# Mutating a minibinder against a bacterial acetyltransferase

A tryptophan sat on one of the target's strands, offering its broad ring in a site otherwise rich in charged side chains. The target was a bacterial acetyltransferase, a ribosomal protein N-acetylase, and its partner was a 65-residue minibinder. All structures and binding effects here were computed rather than measured, and may be mistaken.

Target sequence: MLTGELIRLRPLEPEDADTLWRWHNDPEVTRWLPADHPESLAQIRERFTHRKPNSFSQVDFAIESLAVGTLIGTCTLRDATPEQGRAELDIYLGEKDHWGGGYGTDAMRTLCRYGFDMMRLHMIALWVVVDNEAAIHIYKKLGFQVDGRHRQSFRGQNGQWHDEYLMSLLEGELR

Starting binder: MPWVADDPEMIRRLQVVADEYRRENDTGEDRFIVVRLDGKEYLVELDEDGRVPFFKEYRPREWLF

Backbone model:
Amino acid sequence: MLTGELIRLRPLEPEDADTLWRWHNDPEVTRWLPADHPESLAQIRERFTHRKPNSFSQVDFAIESLAVGTLIGTCTLRDATPEQGRAELDIYLGEKDHWGGGYGTDAMRTLCRYGFDMMRLHMIALWVVVDNEAAIHIYKKLGFQVDGRHRQSFRGQNGQWHDEYLMSLLEGELR
Amino acid sequence: MPWVADDPEMIRRLQVVADEYRRENDTGEDRFIVVRLDGKEYLVELDEDGRVPFFKEYRPREWLF
């Protein structure tokens, strides 16, 4: 368990599936997340029951709020190897009453410290839709820099195509 | 798919495609580009000389389900 100032990160549990299913069905939560076909709660529970253990190449965490003690989001470091020291980061908060309160920033900082200090990564990268100004603002404050742009890589809920930035953070740059 | 550095044939092929992409597009100071090879997209890192030291298959951001 990894503890920040406002959140703690813990491994996902099968029981988290119900909450993630609810988040998946909320278009405000999923606005800047990849589109998926609708799934039943039973289908998602089945995947969570058979989820692979965390490993160097895929570490998934539940984000719990210290204030209310419940699941508010998820985050991941993926595709890492010890030899290359690089991972990609995914994160979202599914509980809208925790948006704008520093919880996402604290989760990001906690996860990045784990990646740099415990996994010994050299670089952490993320993709963000260029129109997601709130997320970009948070990432820049944490020290992430824009290092690439993929044109028309994300299709929004209204069918409109958006570009994505690749932003990266090197060891020692975390603020 | 993790980052790969030990596939010299793929690196050679991706280097050719990356050089073509950079000639045809203004990539500025980007350290990363996405290029297409054999119907797949690859995320490649560029060093200061424009060489590809390693790559990975490009994957869009993922949901946890």

That tryptophan, Trp127, lay against the binder's Val34, Leu43 and Tyr58. Below, every mutated residue belongs to the binder, and the partners it touched belong to the target.

1. The first mutant changed Ala5 to Thr and Lys56 to Glu. Ala5, in a loop, grazed the target's Gln84, while Lys56, on the third strand, formed salt bridges with Asp79 and Glu88 near Arg78. Predicted affinity was far lower than for the starting design. No reliable pose emerged, and the charge reversal seemed the likelier cause.

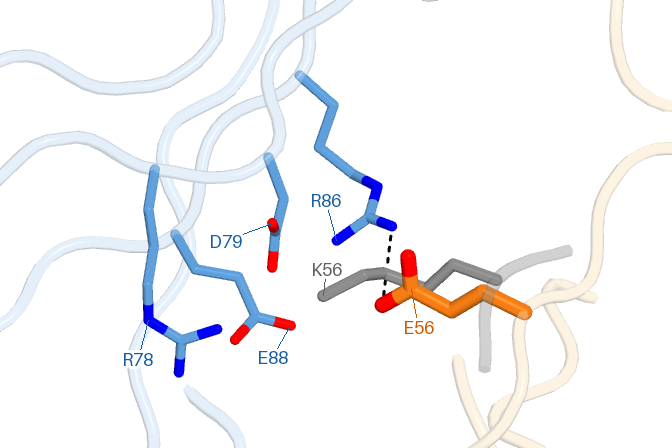
Lys56 to Glu, with the old side chain gray, the new one orange, and target Arg78, Asp79, Arg86 and Glu88 blue. Throughout, dashed lines are the polar contacts of just the one model drawn; a bond that most other predictions lack is treated as absent in the text.

2. Lys56 to Glu was then made alone, replacing the partner of Asp79 and Glu88. The calculation strongly disfavored it. The binder could not be placed with confidence, probably because an acid now faced two other acids.

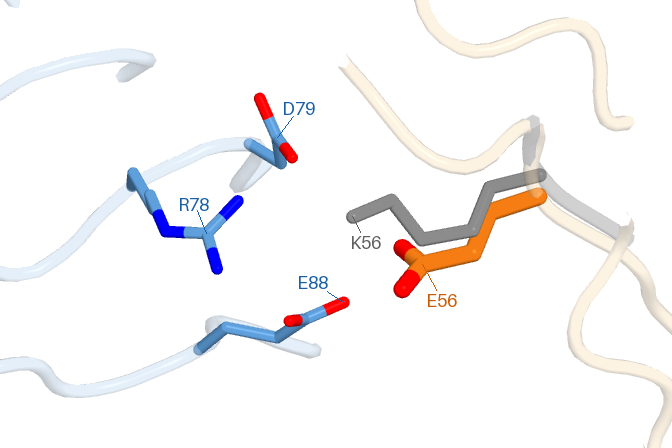
Lys56 to Glu, overlaid on the earlier pose, with target Arg78, Asp79 and Glu88.

3. Leu43 to Tyr altered a second-strand residue resting against Trp127 and Leu166. This mutant was expected to be a weaker binder. Tyrosine kept both contacts and hydrogen-bonded to Glu88, but binder Tyr58 lost its bond to target His150, suggesting that the larger ring crowded its neighbors.

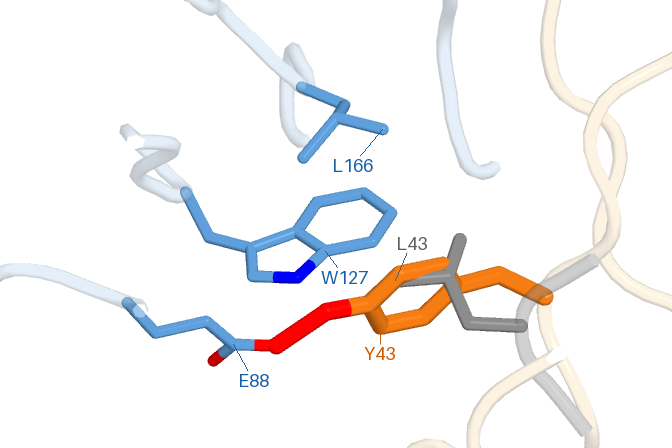
Leu43 to Tyr beside target Glu88, Trp127 and Leu166.

4. Leu43 to Phe swapped the same partner of Trp127 and Leu166 for a ring without a hydroxyl. Predicted affinity was lower. There was no dependable pose, but the two aromatic results together hinted at limited room.

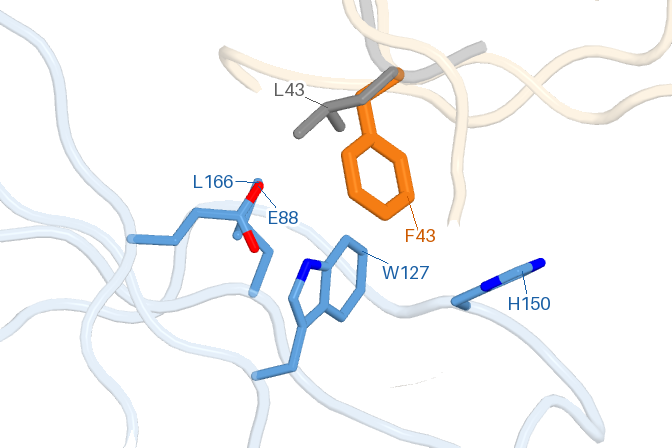
Leu43 to Phe among target Glu88, Trp127, His150 and Leu166.

5. Glu41 to Asp shortened a second-strand residue that brushed His150, and Lys56 to Leu removed the charge paired with Asp79 and Glu88. The combination was predicted to be very harmful. No trustworthy pose remained, plausibly because leucine could not replace those salt bridges.

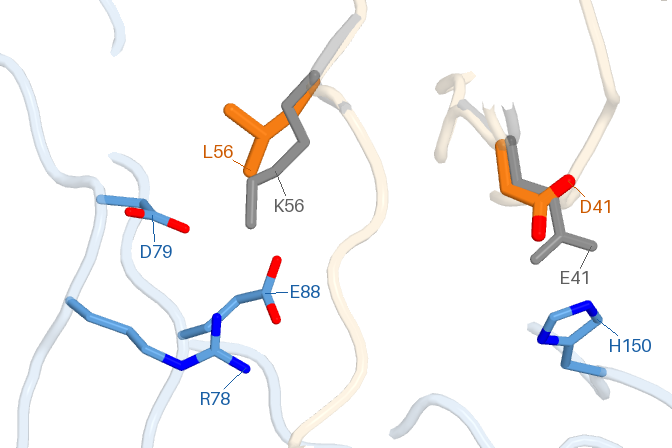
Lys56 to Leu and Glu41 to Asp, overlaid on the earlier pose, with target Arg78, Asp79, Glu88 and His150.

6. Tyr21 to Asn came with Phe65 to Tyr. Tyr21, on the first helix, just reached Arg151, and the terminal Phe65 leaned on Leu20. The calculation disfavored the pair. Asn21 had no lasting contact, while Tyr65 shifted to His24, Ile44 and Phe48, its backbone bonding to Arg47. Binder Tyr58 lost its hydrogen bond to target Glu164, which may have contributed.

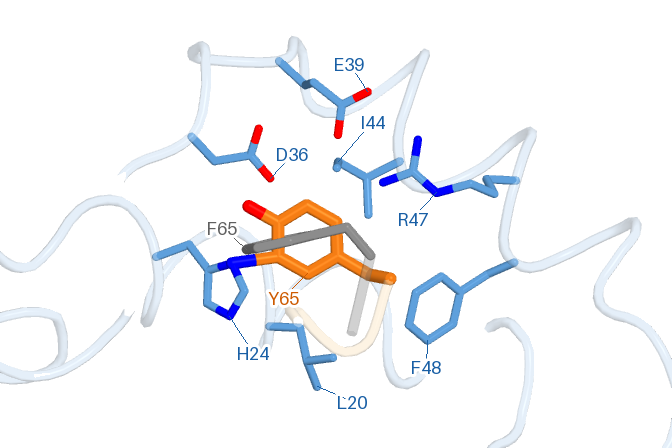
Phe65 to Tyr with target Leu20, His24, Ile44, Arg47 and Phe48.

7. Glu41 to Thr and Glu62 to Lys replaced two acids, one skimming His150 and the other, in the tail loop, lying against Arg78. A much weaker binder was expected. The pose was uncertain, though repulsion between Lys62 and the target's arginine was a possible cause.

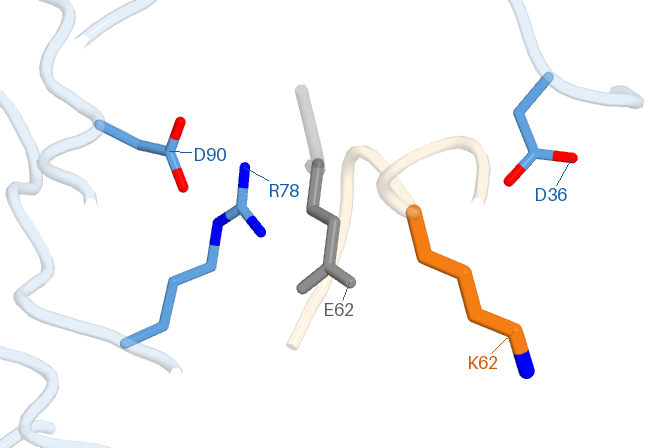
Glu62 to Lys near target Asp36, Arg78 and Asp90.

8. Phe54 to Met changed a loop residue lying across Gln84 and Arg86. Predicted affinity was higher, and this mutant replaced the start as the running best. Methionine kept both partners, while binder Arg31 lost its salt bridge to target Asp147. A flexible chain may have fitted better, but the contacts did not explain the gain.

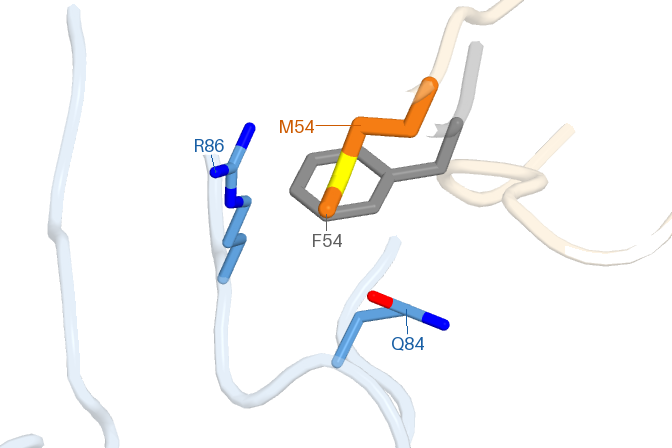
Phe54 to Met beside target Gln84 and Arg86.

9. Phe65 to Tyr returned on its own, at a residue now touching Leu20, His24, Ile44 and Phe48. It was predicted to be harmless but no help, and was not kept. Tyrosine still met Leu20 and Phe48, so either ring apparently suited this largely hydrophobic patch.

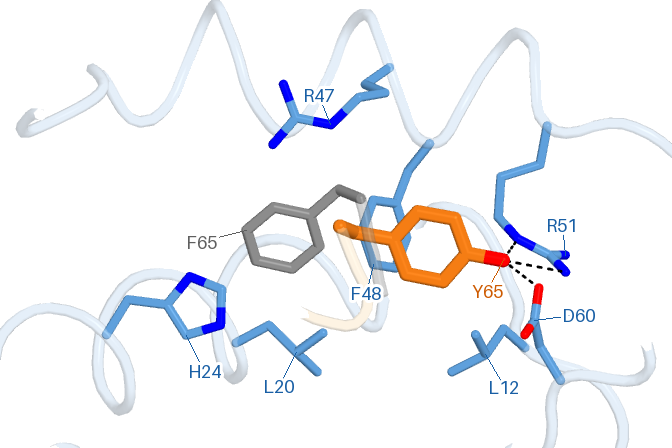
Phe65 to Tyr with target Leu12, Leu20, His24 and Phe48.

10. Asp30 to Phe replaced a loop acid that sat against Asp147 and Gly148. The calculation favored it, and it joined Met54 in the running best. The ring kept those contacts and reached Arg149, although binder Tyr58 lost its bond to target His150. Broader packing and the removal of an acid beside Asp147 probably both helped.

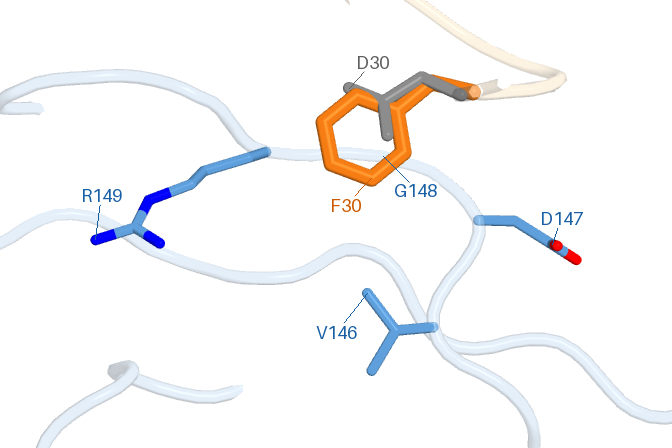
Asp30 to Phe along target Val146, Asp147, Gly148 and Arg149.

11. Phe32 to Asn altered a first-strand residue that nestled against Met123, Asp147 and Leu166 and shared a backbone hydrogen bond with Asp147. Predicted affinity was far lower. Only the Leu166 contact survived, and binder Arg31 also lost its backbone bond to Asp147. The ring had likely held this stretch in position for backbone pairing.

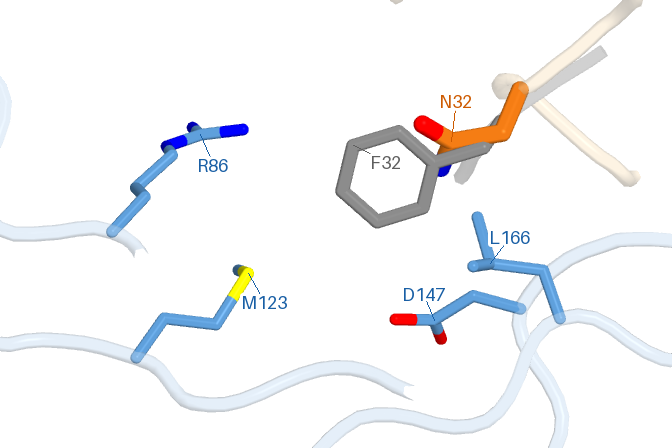
Phe32 to Asn among target Arg86, Met123, Asp147 and Leu166.

12. Arg31 to Leu and Leu64 to Gln changed two loop residues. Arg31 paired with the Asp147 backbone near the like-charged Arg86, and Leu64 touched Thr74. Together they were predicted to be harmful. Leu31 preserved the backbone bond, but Gln64 only grazed Gln58, and binder Met54 left target Gln84 and Arg86. Lost packing was a plausible cause, with neither mutation isolated.

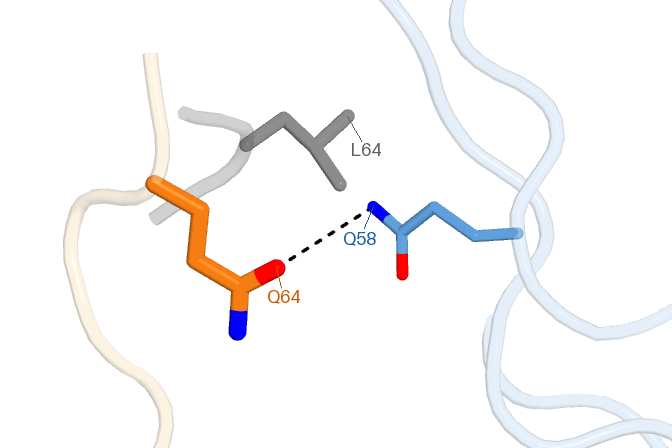
Leu64 to Gln near target Gln58, with the old binder overlaid on the new pose.

13. Leu43 to Val trimmed the side chain on Trp127 and Leu166, and Glu57 to Leu changed a third-strand residue with no stable target contact. This mutant was expected to be a stronger binder, and both mutations were carried forward. Val43 touched only Trp127, and Leu57 found no partner. Binder Tyr21 gained a hydrogen bond to target Arg151, while binder Arg61 switched its salt bridge from Glu164 to Asp90 and bonded to the Ile91 backbone. The smaller valine may have let the binder settle, though Leu57 could have contributed.

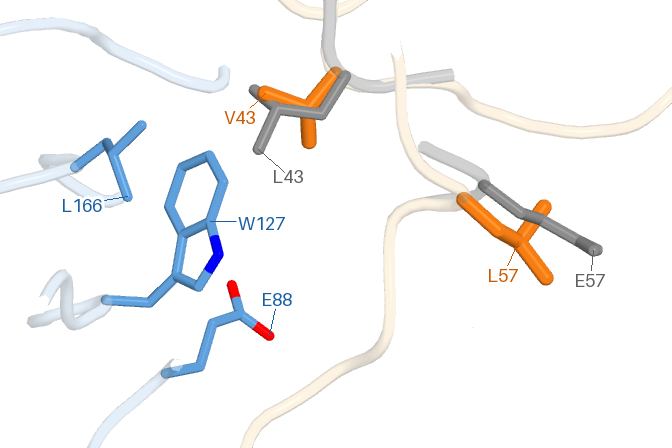
Leu43 to Val and Glu57 to Leu, with target Glu88, Trp127 and Leu166.

14. Arg12 to Ala, on the first helix, and Asp49 to Arg, in a loop, involved residues without persistent target contacts. Predicted affinity was essentially unchanged, and the running best stayed. Neither replacement engaged the target, which probably explained the indifference.

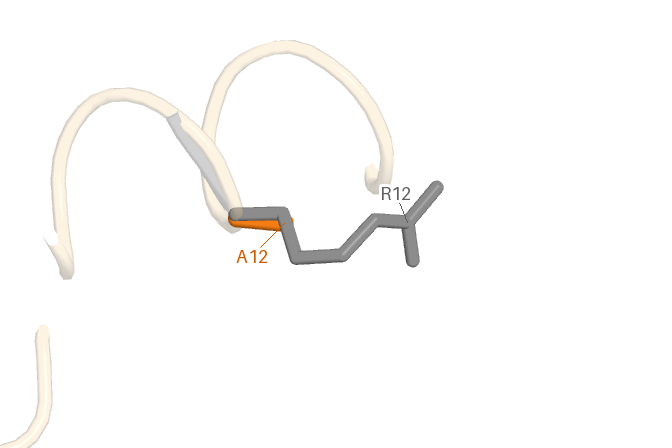
Arg12 to Ala, with no target residue near enough to draw.

15. Asn25 to Gln changed a loop residue brushing Arg151, and Val34 to Tyr enlarged a first-strand residue on Trp127 and His150. The calculation heavily disfavored this mutant. Gln25 made no steady contact, and Tyr34 met Arg149 and His150 but left Trp127. Binder Tyr58 also lost its bond to target Glu164, suggesting too much bulk near the tryptophan.

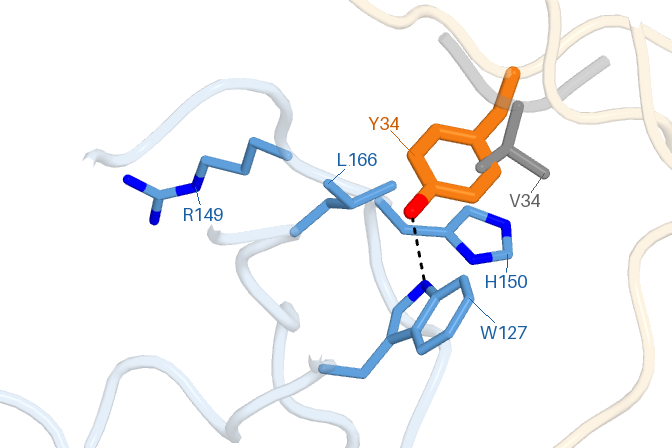
Val34 to Tyr beside target Trp127, Arg149, His150 and Leu166.

16. Phe32 to Leu accompanied Arg61 to Leu. Phe32 covered Met123, Asp147 and Leu166. Arg61, in the tail, touched Pro34 and Trp127, bridged to Asp90 and bonded to the Trp32 and Ile91 backbones. Predicted affinity was much lower. No convincing pose was found; leucine could not supply arginine's polar bonds, but losing the ring may also have mattered.

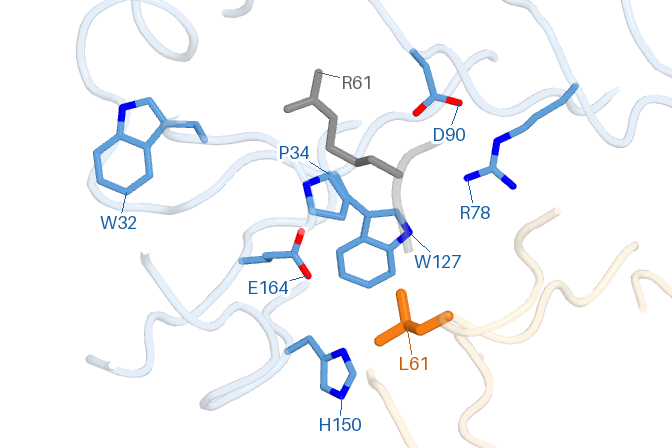
Arg61 to Leu, overlaid on the earlier pose, with target Trp32, Pro34, Asp90 and Trp127.

17. Val34 to Leu and Tyr58 to Asn altered two residues on Trp127 and His150, with the loop residue Tyr58 also bonding to Glu164. A far weaker binder was expected. Its placement was unresolved, but asparagine was probably too short to replace tyrosine, and leucine may have fitted poorly.

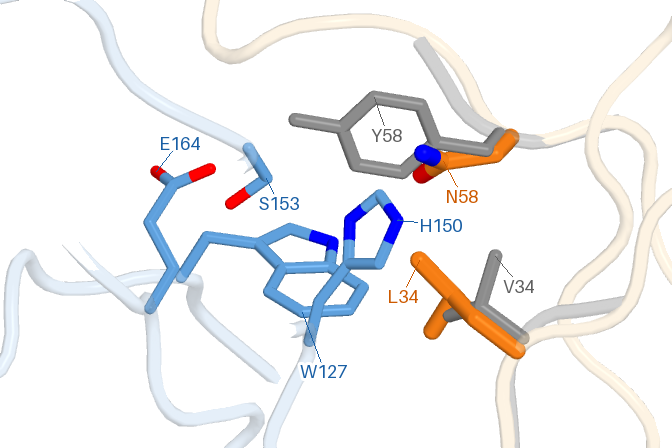
Tyr58 to Asn and Val34 to Leu, with target Trp127, His150, Ser153 and Glu164.

18. Phe30 to Asn and Met54 to Gln put amides where the binder had covered Asp147 through Arg149, and Gln84 and Arg86, respectively. The pair was predicted to be severely harmful. Asn30 no longer reached Arg149, and Gln54 scarcely met its partners, suggesting that these polar surfaces preferred nonpolar packing.

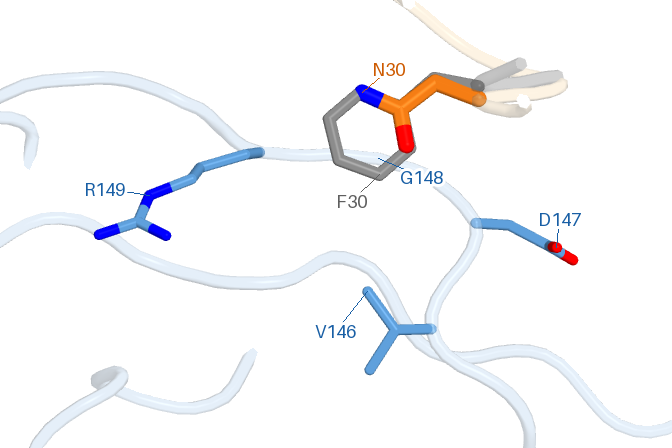
Phe30 to Asn along target Val146, Asp147, Gly148 and Arg149.

19. Phe30 to Asp restored the original residue where the ring spanned Asp147 through Arg149, and Glu62 to Lys reversed a charge on Arg78, near Asp90. The calculation disfavored the result. Asp30 lost Arg149, Lys62 merely brushed Pro34, and binder Arg61 lost its bridge to target Asp90. Undoing the earlier gain at position 30 likely explained part of the decline.

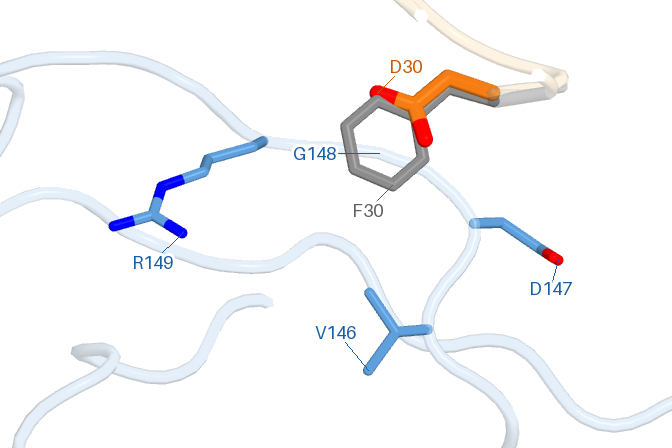
Phe30 to Asp beside target Val146, Asp147, Gly148 and Arg149.

The best design overall was mutant 13, carrying Asp30 to Phe, Leu43 to Val, Phe54 to Met and Glu57 to Leu. Its predicted affinity was far higher than the start's, and its interface was modelled with confidence.

Final binder: MPWVADDPEMIRRLQVVADEYRRENDTGEFRFIVVRLDGKEYVVELDEDGRVPMFKLYRPREWLF

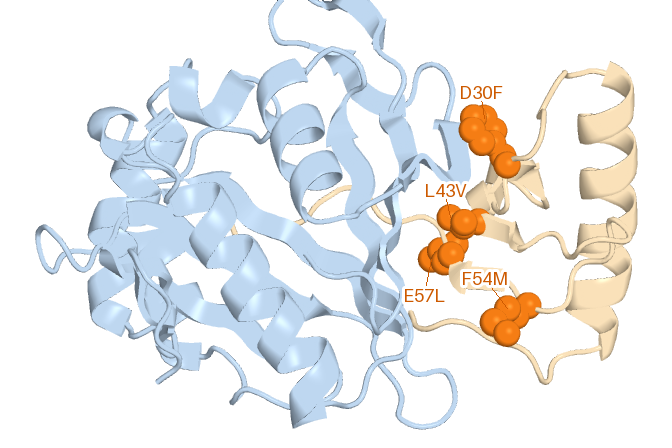
The final complex, with the target pale blue, the binder pale orange and the mutated side chains as orange spheres.

For this target, the predictions favored compact binder side chains, Val34 and Val43, alongside Tyr58 around the target's Trp127. They also favored Phe30 and Phe32 along the target's Asp147 strand, and a flexible Met54 over its Gln84 and Arg86. The binder's Lys56 suited target Asp79 and Glu88, while either Phe or Tyr served at binder position 65. Binder Arg61 supplied a network of polar bonds, although support for it, as for both valines, Tyr58 and Glu62, came only from paired mutations.

The predictions argued against aromatic rings at binder position 43, an acid at 56 and a small polar residue at 32. Less directly, they also discouraged extra bulk at 34, amides at 30, 54 and 58, leucine at 61 and lysine at 62.